Side-chain replacements in an antibody Fv designed against HigB

The target is the bacterial mRNA interferase HigB, the toxin of a toxin–antitoxin system. Its site for this antibody Fv spans strands, helices and loops, and combines a hydrophobic patch with acidic and basic side chains. All structures and binding outcomes described here are computed, not measured.

Target sequence: MRTIKESTLTEYCKQSKYQQAEESVKAWIYEVRFSTWNNAKELKAKYGNASIISSKRVVFNIKGNDYRLIIDIEYKLKIVFVVWFGMHKEYDKIDAKTVSYETSMIR

Starting Fv: VH: QVQLVQSGAEVKKPGSSVKVSCKASGYTFTDYFIHWVRQAPGQGLEWIGVIDPEDGNTAYNQKFKGRATITADKSTSTAYMELSSLRSEDTAVYYCARVDGGFWSLDAIYDVWGQGTLVTVSS VL: QIQLTQSPSSLSASVGDRVTITCSASSSVEYLYWYQQKPGKAPKAWIYKTSNLESGVPSRFSGSGSGTDYTLTISSLQPEDFATYYCQQGEISDGTFGGGTKVEIK

This is the structural model for those sequences.
Amino acid sequence: MRTIKESTLTEYCKQSKYQQAEESVKAWIYEVRFSTWNNAKELKAKYGNASIISSKRVVFNIKGNDYRLIIDIEYKLKIVFVVWFGMHKEYDKIDAKTVSYETSMIR
Amino acid sequence: QVQLVQSGAEVKKPGSSVKVSCKASGYTFTDYFIHWVRQAPGQGLEWIGVIDPEDGNTAYNQKFKGRATITADKSTSTAYMELSSLRSEDTAVYYCARVDGGFWSLDAIYDVWGQGTLVTVSS
Amino acid sequence: QIQLTQSPSSLSASVGDRVTITCSASSSVEYLYWYQQKPGKAPKAWIYKTSNLESGVPSRFSGSGSGTDYTLTISSLQPEDFATYYCQQGEISDGTFGGGTKVEIK
């Protein structure tokens, strides 16, 4: 599946407070690149600790429980949109259901 | 400047096929979805389908699945829509359109439209 | 697959009238989009994400709604506002349009 955009996520993780996540983020990008999920059930089978927020929105744990990655997924087009990335404590201060890429700090 | 330029008007017989082209310029073709929409004379807008020009993945309105084929050529920055087994009801203006600022979202408005291509199906 | 029902299908109004157009979805949507189309022209993007006016759209236009019920309102109709207005859901893989509302001079 294609991630839109991988570079937005990898460049964001070059910041000093996110550097510890960089390898784990690259591993996640690589795994998604070779995945072809047709629905949330198939995704959840691969990522058992992922949270299915809605029909499109999924939250991943990155580097154990240290970081959160929020994405929107379009299964028909095999596309994953990066919405938000941050530390666990930052995630606790946002509403995962309503945060948008346009208001996200990763932008 | 961002522009979508479509191929010219066509007159077709029932049972034949038509292929409409949509050439993009002024932006990175593979960064934006291209949608196809038609409008029969005196009728409303009807969504046909969408393509991701980077990898060629498509989705279609179920009404057109099996008859419509949307493709893209990255080397010429051109999208195509082919409609087969034409009927008189397929007489319409066919538009291509680009999603505006919603590339980072699964929902977006179409801000750039082609000029439209009239396809007339008559015996 | 979602269905979008616009009401009314057409209306006649005088310059200066307040006009309200409704769009009802068969299931809840996050955002709704509006287009203006004049005869012989491609549609124009008009209102995005329910309530945001596109650049150049007069402030007499407004959009509102949530869930399944959405409206486009013209506070004081002007001669250039006579057109057909379409709602659309913003799903990338399903660009369903409403049936349109034609606004005509009385």

Binder residues carry the prefix H: (heavy chain) or L: (light chain), and target residues have no prefix. Numbering is sequential along each chain. Initially, H:Phe33 covers the patch formed by Leu77, Ile79 and Phe81, while salt bridges reach Arg2, Lys5 and Glu102. Each design is made from, and compared with, the best so far, called the parent sequence.

Design 1. The L:Gly95 to Ser variant is predicted to bind about as well as the parent sequence. Neither residue at this CDR-L3 position contacts the target steadily. Elsewhere, L:Ile92 and L:Ser93 gain packing against Leu77, while H:Asp31 loses its salt bridge to Lys5 and H:Asp52 leaves Ile79. The replacement is not kept.

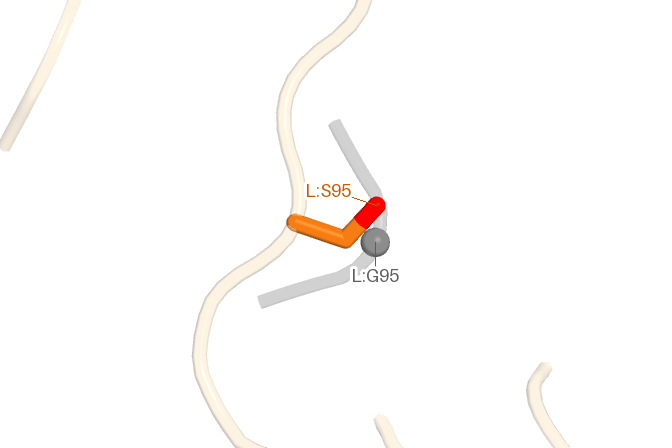
L:Gly95 to Ser, with the old residue gray and the new one orange; target residues, otherwise blue, are too distant to be drawn. Dashes in these pictures mark polar contacts in a single prediction; the discussion ignores those that don't recur across predictions.

Design 2. Combining H:Asp31 to Glu, H:Pro53 to Val and H:Val99 to Thr gives a predicted hit comparable to the parent sequence. H:Glu31, in CDR-H1, drops the salt bridge to Lys5, which suggests that this pairing is dispensable. The other positions have no steady target contact before or after. The parent sequence stands.

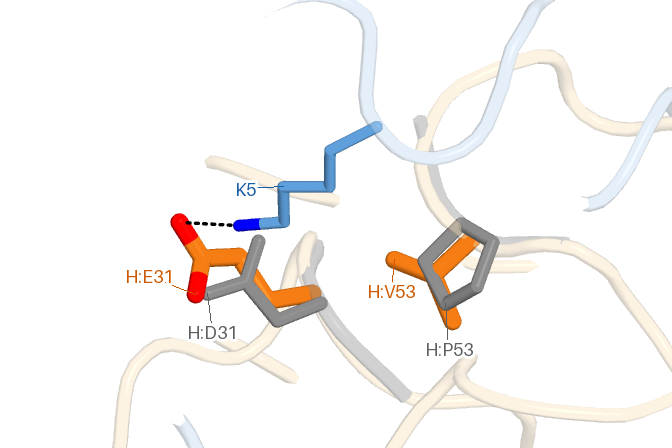
H:Asp31 to Glu and H:Pro53 to Val, with target Lys5.

Design 3. Versus the parent sequence, a design with H:Asn57 to Asp, H:Phe103 to Tyr and L:Ser93 to Gly is predicted to bind far worse. Beforehand, H:Asn57 hydrogen-bonds to the Leu77 backbone, H:Phe103 rests on Ile4, and L:Ser93 hydrogen-bonds to Glu74. The variant cannot be placed reliably and is discarded, with no single replacement identifiable as the cause.

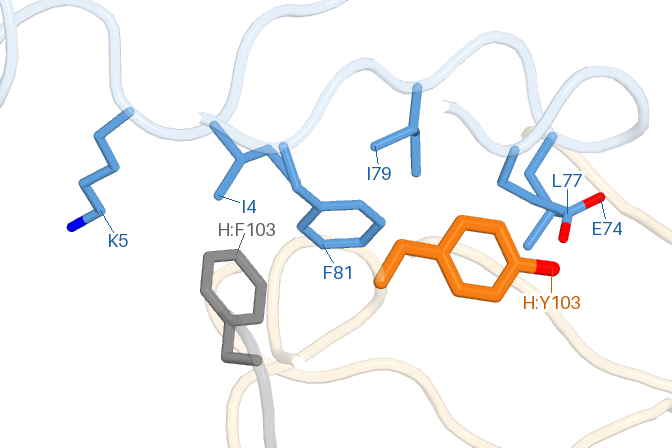
H:Phe103 to Tyr, overlaid on the parent pose, with target residues including Ile4 and Lys5.

Design 4. In our computational screen, L:Lys49 to Tyr is predicted to weaken binding greatly. The CDR-L2 lysine forms a salt bridge with Glu102 that neutral tyrosine cannot reproduce. That loss is a plausible cause, although the variant's position on the target is uncertain. Lysine stays.

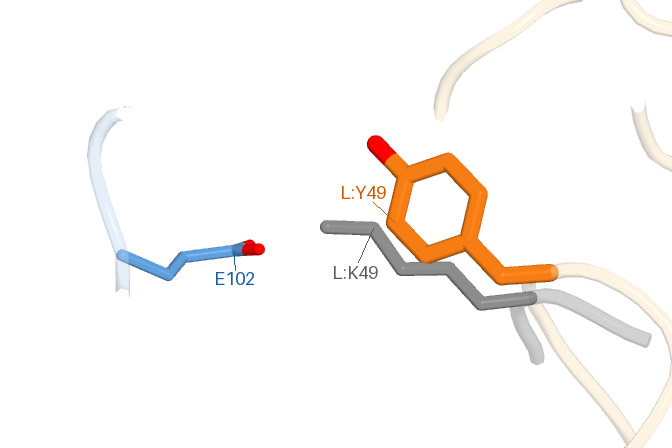
L:Lys49 to Tyr, overlaid on the parent pose, with target Glu102.

Design 5. With L:Ser93 to Leu, modelled affinity falls steeply. The CDR-L3 serine hydrogen-bonds to Glu74 and fits against Glu74 and Lys76. Leucine lacks the hydroxyl and may crowd this polar spot, but no dependable pose emerges to confirm that. Serine is retained.

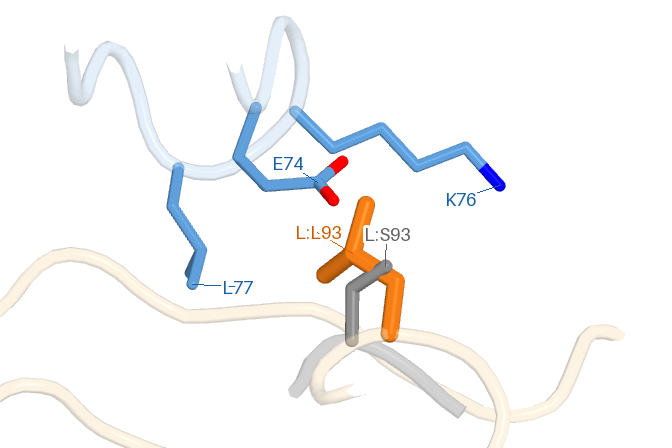
L:Ser93 to Leu, with target Glu74, Lys76 and Leu77.

Design 6. The H:Gly101 to Ile variant is expected to bind more avidly than the parent sequence. Glycine at this CDR-H3 position has no steady contact, whereas isoleucine packs against Ile4. The added hydrophobic contact apparently outweighs losses elsewhere: the salt bridges from H:Asp31 to Lys5 and from H:Asp55 to Arg2, and the packing of H:Asp52 against Ile79. This design becomes the parent sequence.

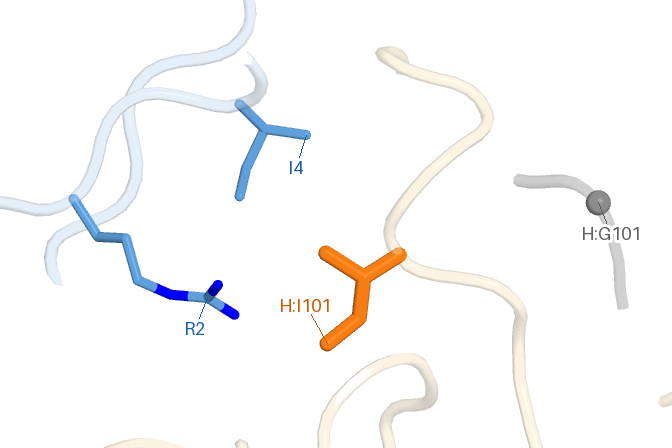
H:Gly101 to Ile, with the earlier binder overlaid on the new pose, alongside target Arg2 and Ile4.

Design 7. The binder with H:Phe33 to Glu is a far weaker predicted hit than the parent sequence. The CDR-H1 ring lies across Leu77, Ile79 and Phe81, where a carboxylate would probably shed water without finding a compensating partner. The variant has no well-defined pose and is dropped.

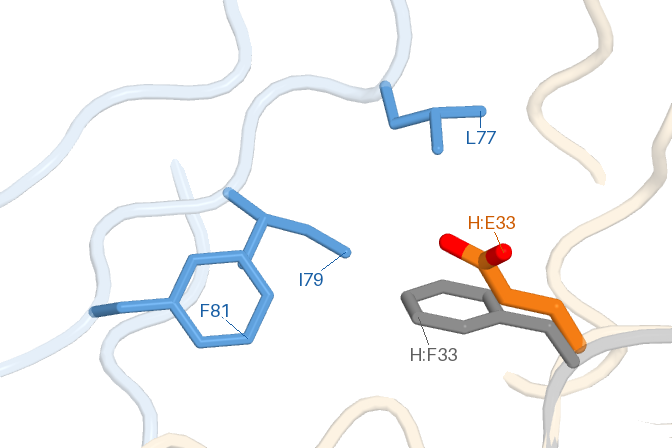
H:Phe33 to Glu, overlaid on the parent pose, with target Leu77, Ile79 and Phe81.

Design 8. Versus the parent sequence, H:Asn57 to Arg is computed to bind about equally well. In CDR-H2, arginine gives up the hydrogen bond to the Leu77 backbone, still packs against Leu77, and reaches Lys78. The loss and gain may roughly cancel. Asparagine stays.

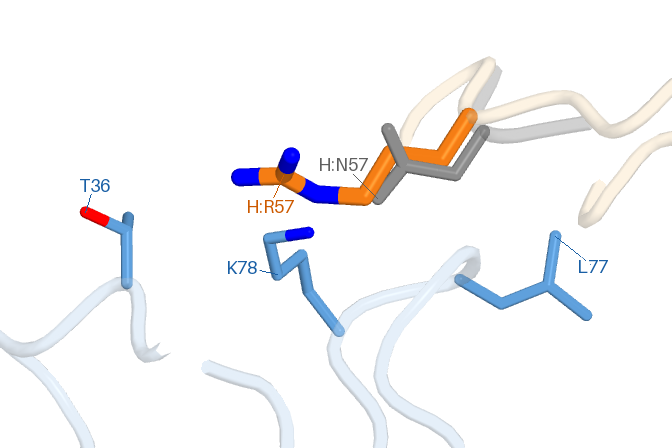
H:Asn57 to Arg, with target Thr36, Leu77 and Lys78.

Design 9. In our screen, H:Thr30 to Trp, H:Leu106 to Tyr and L:Ser93 to Arg together are predicted to weaken binding sharply. Beforehand, H:Thr30 grazes Arg2, H:Leu106 sits against Lys56 and Asp72, and L:Ser93 hydrogen-bonds to Glu74. Every replacement adds bulk, and no reliable pose results. Design 5 makes the serine's loss a suspect, but the effects cannot be separated. None is kept.

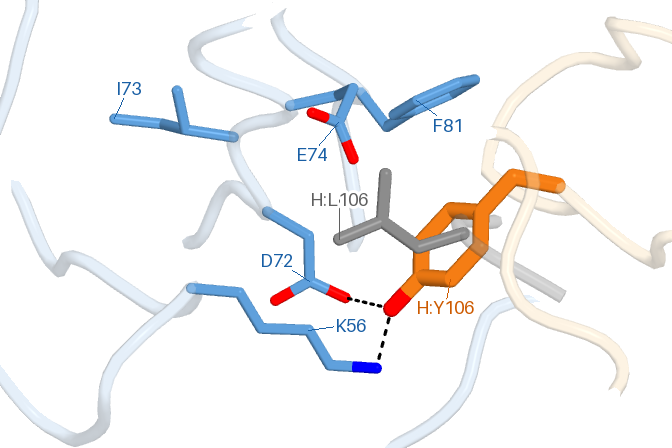
H:Leu106 to Tyr, with target residues including Lys56, Asp72 and Phe81.

Design 10. With H:Trp104 to Gly, predicted affinity rises. In the parent sequence this CDR-H3 tryptophan packs against Val82 and Tyr101, whereas glycine only brushes Phe81, so the contacts do not explain the gain. A smaller, more flexible residue may let the loop settle more easily. This design becomes the parent sequence.

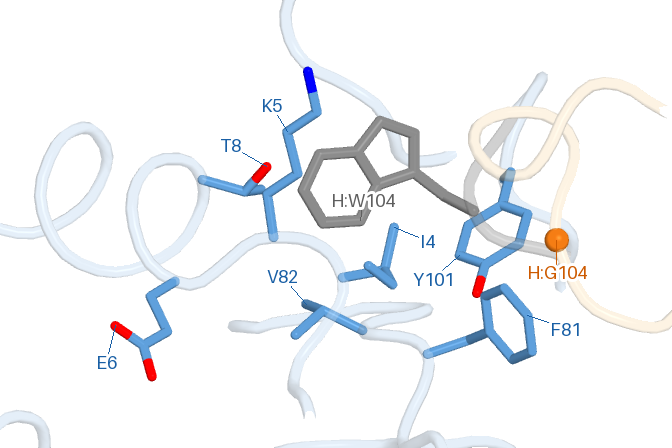
H:Trp104 to Gly, with target residues including Phe81, Val82 and Tyr101.

Design 11. The L:Ile92 to Leu variant is expected to bind about as well as the parent sequence. Leucine preserves this CDR-L3 position's contact with Phe81 and adds Leu77, which H:Phe33 in turn releases. Either aliphatic side chain seems to suit the patch, and isoleucine is retained.

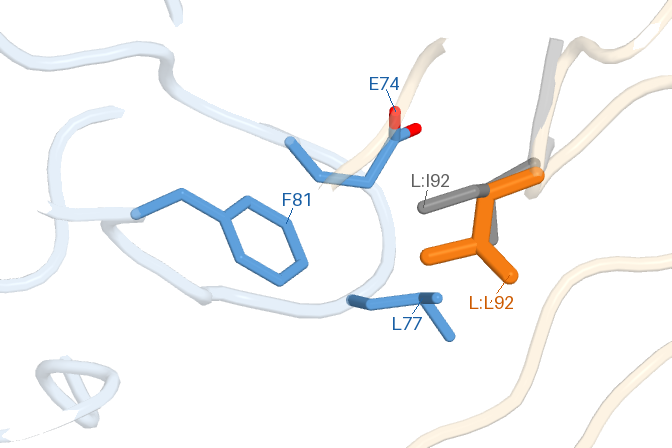
L:Ile92 to Leu, with target Glu74, Leu77 and Phe81.

Design 12. The binder with H:Asp52 to Tyr is a weaker predicted hit than the parent sequence. This CDR-H2 position trades its salt bridge with Arg2 for packing against Arg2, Ile4 and Ile79. H:Asp55 takes over the bridge, but L:Ile92 loses Phe81. In this setting the new packing apparently fails to repay the losses, and the design is set aside.

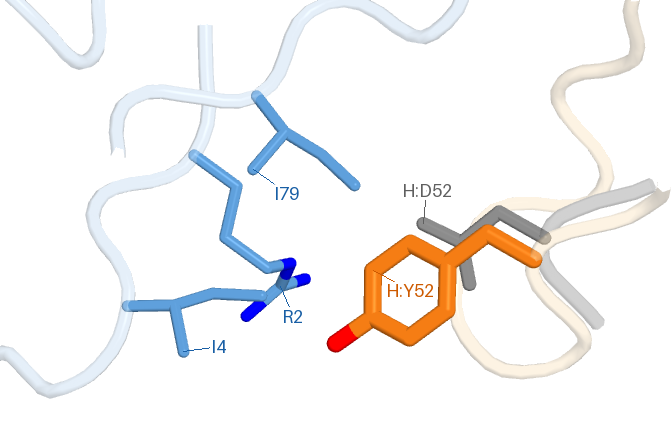
H:Asp52 to Tyr, with target Arg2, Ile4 and Ile79.

Design 13. Versus the parent sequence, L:Ile92 to Glu is predicted to bind far worse. Packing against Phe81 gives way to marginal contact with Ser55 and Glu74. Elsewhere, H:Phe103 meets Tyr101, L:Glu30 pairs with Lys56, and L:Glu91 no longer sits near the like-charged Glu74. These shifts seem unable to offset the lost hydrophobic contact, and isoleucine stays.

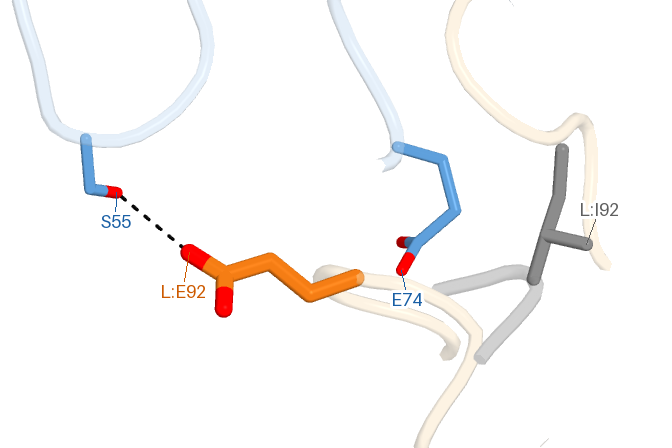
L:Ile92 to Glu, with the earlier binder overlaid on the new pose, alongside target Ser55 and Glu74.

Design 14. In our screen, L:Ile92 to Lys is predicted to weaken binding severely. Lysine only skims Leu77 and Phe81, although H:Phe103 gains contact with Tyr101 and L:Ser93 with Leu77. Since both charges fare badly while leucine is tolerated, the position appears to need a nonpolar side chain. The parent sequence is unchanged.

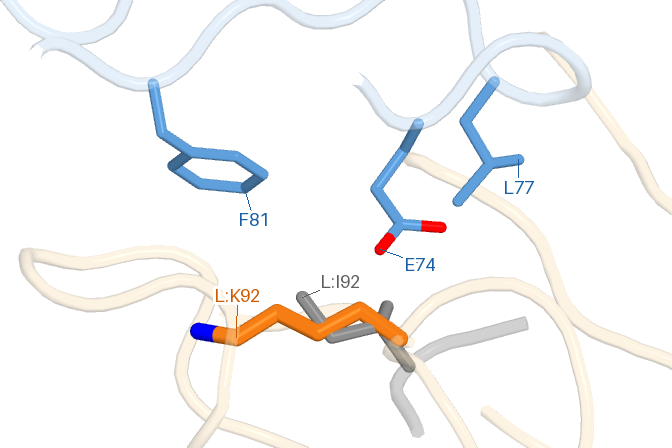
L:Ile92 to Lys, with target Glu74, Leu77 and Phe81.

Design 15. With H:Asn57 to His, modelled affinity stays about where it was. Histidine reproduces both the hydrogen bond to the Leu77 backbone and the packing against Leu77 and Lys78 that asparagine now makes, consistent with the neutral result. It is not carried forward.

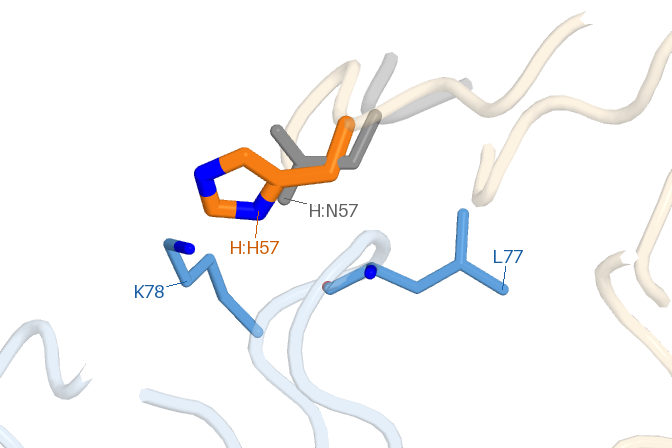
H:Asn57 to His, with target Leu77 and Lys78.

Design 16. The L:Lys49 to Asp variant is expected to bind less avidly than the parent sequence. The salt bridge to Glu102 disappears, and the short, acidic aspartate finds no steady partner. Together with design 4, this points to the value of the positive charge, although the contacts do not explain why tyrosine costs more. Lysine is retained.

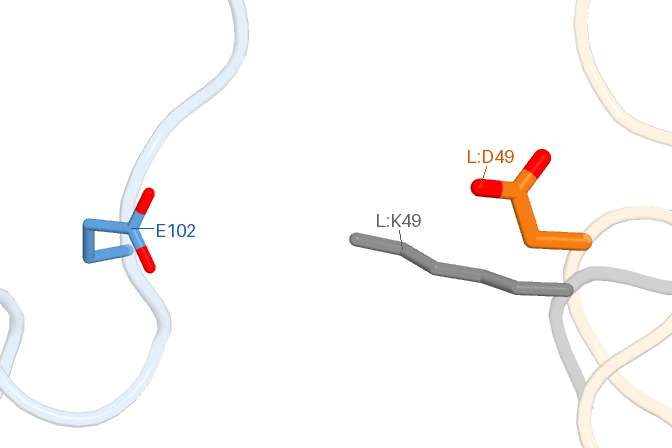
L:Lys49 to Asp, with target Glu102.

Design 17. The binder with H:Phe103 to Gly is a predicted hit comparable to the parent sequence. This CDR-H3 ring rests on Ile4 in the starting design but has no steady contact by this stage, and glycine has none either. The ring seems dispensable, but the parent sequence stands.

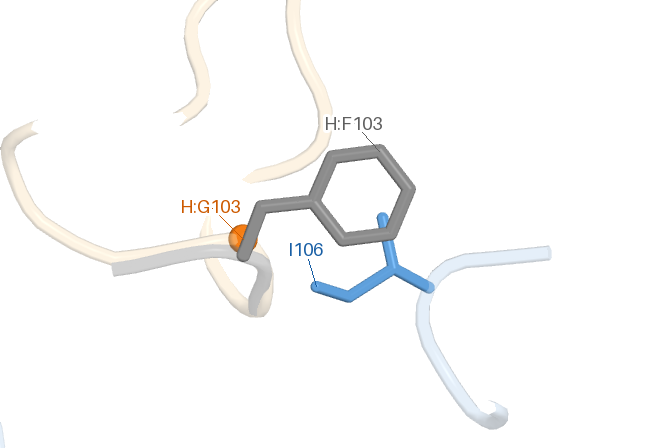
H:Phe103 to Gly, with target Ile106.

Design 18. Versus the parent sequence, a design with H:Phe33 to Leu, H:Asp52 to Tyr and H:Phe103 to Asn is predicted to bind better. H:Leu33 keeps Leu77 but releases Ile79 and Phe81. H:Tyr52 exchanges the Arg2 salt bridge for packing against Arg2 and Ile79, and H:Asn103 lightly touches Lys5 and Tyr101. Elsewhere, H:Asp55 pairs with Arg2, H:Ile101 reaches Phe81, and L:Glu30 replaces L:Glu91 as the salt-bridge partner of Lys56. Tyrosine alone is unfavorable in design 12, so the smaller H:Leu33 may make room for it, but no single replacement can be credited. All three are kept.

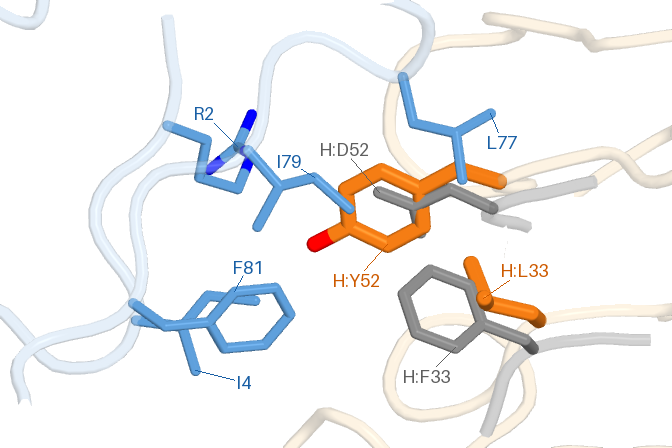
H:Asp52 to Tyr and H:Phe33 to Leu, with target Arg2, Ile4, Leu77, Ile79 and Phe81.

Design 18 is the best overall and is predicted to bind far better than the starting Fv. It carries H:Phe33 to Leu, H:Asp52 to Tyr, H:Gly101 to Ile, H:Phe103 to Asn and H:Trp104 to Gly, with the light chain unchanged. Its interface is modelled with confidence.

Final Fv: VH: QVQLVQSGAEVKKPGSSVKVSCKASGYTFTDYLIHWVRQAPGQGLEWIGVIYPEDGNTAYNQKFKGRATITADKSTSTAYMELSSLRSEDTAVYYCARVDIGNGSLDAIYDVWGQGTLVTVSS VL: QIQLTQSPSSLSASVGDRVTITCSASSSVEYLYWYQQKPGKAPKAWIYKTSNLESGVPSRFSGSGSGTDYTLTISSLQPEDFATYYCQQGEISDGTFGGGTKVEIK

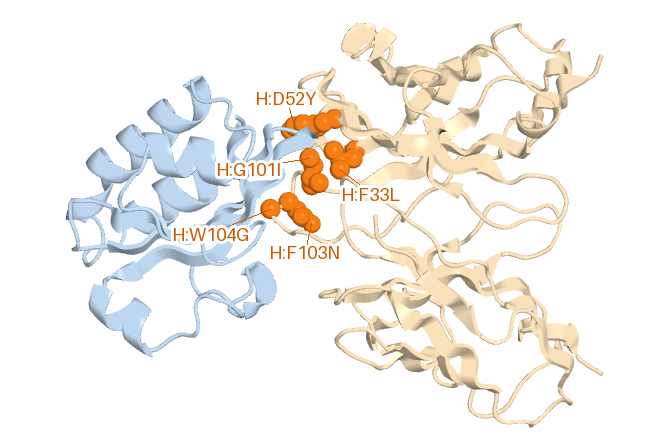
The final complex, with the target pale blue, the binder pale orange and side chains that differ from the start as orange spheres.

The predictions favor nonpolar coverage of Ile4, Leu77, Ile79 and Phe81, shared between the chains. Aliphatic side chains serve at H:Ile101, against Ile4 and Phe81, and at L:Ile92, against Leu77 and Phe81. H:Leu33 and H:Val50 also cover Leu77. H:Tyr52 covers Ile79, but is favored only as tested alongside H:Leu33 and H:Asn103.

Around this patch, the predictions favor complementary polar groups, most clearly a positive L:Lys49 for Glu102 and a small, hydrogen-bonding L:Ser93 for Glu74. Acidic H:Asp55 and L:Glu30 meet Arg2 and Lys56, although neither is tested directly. H:Asn57 tolerates histidine or arginine, and H:Gly104 is preferred to tryptophan despite making less contact. The changes to avoid are glutamate at H:33, either charge at L:92, loss of the lysine at L:49, and a bulky side chain at L:93.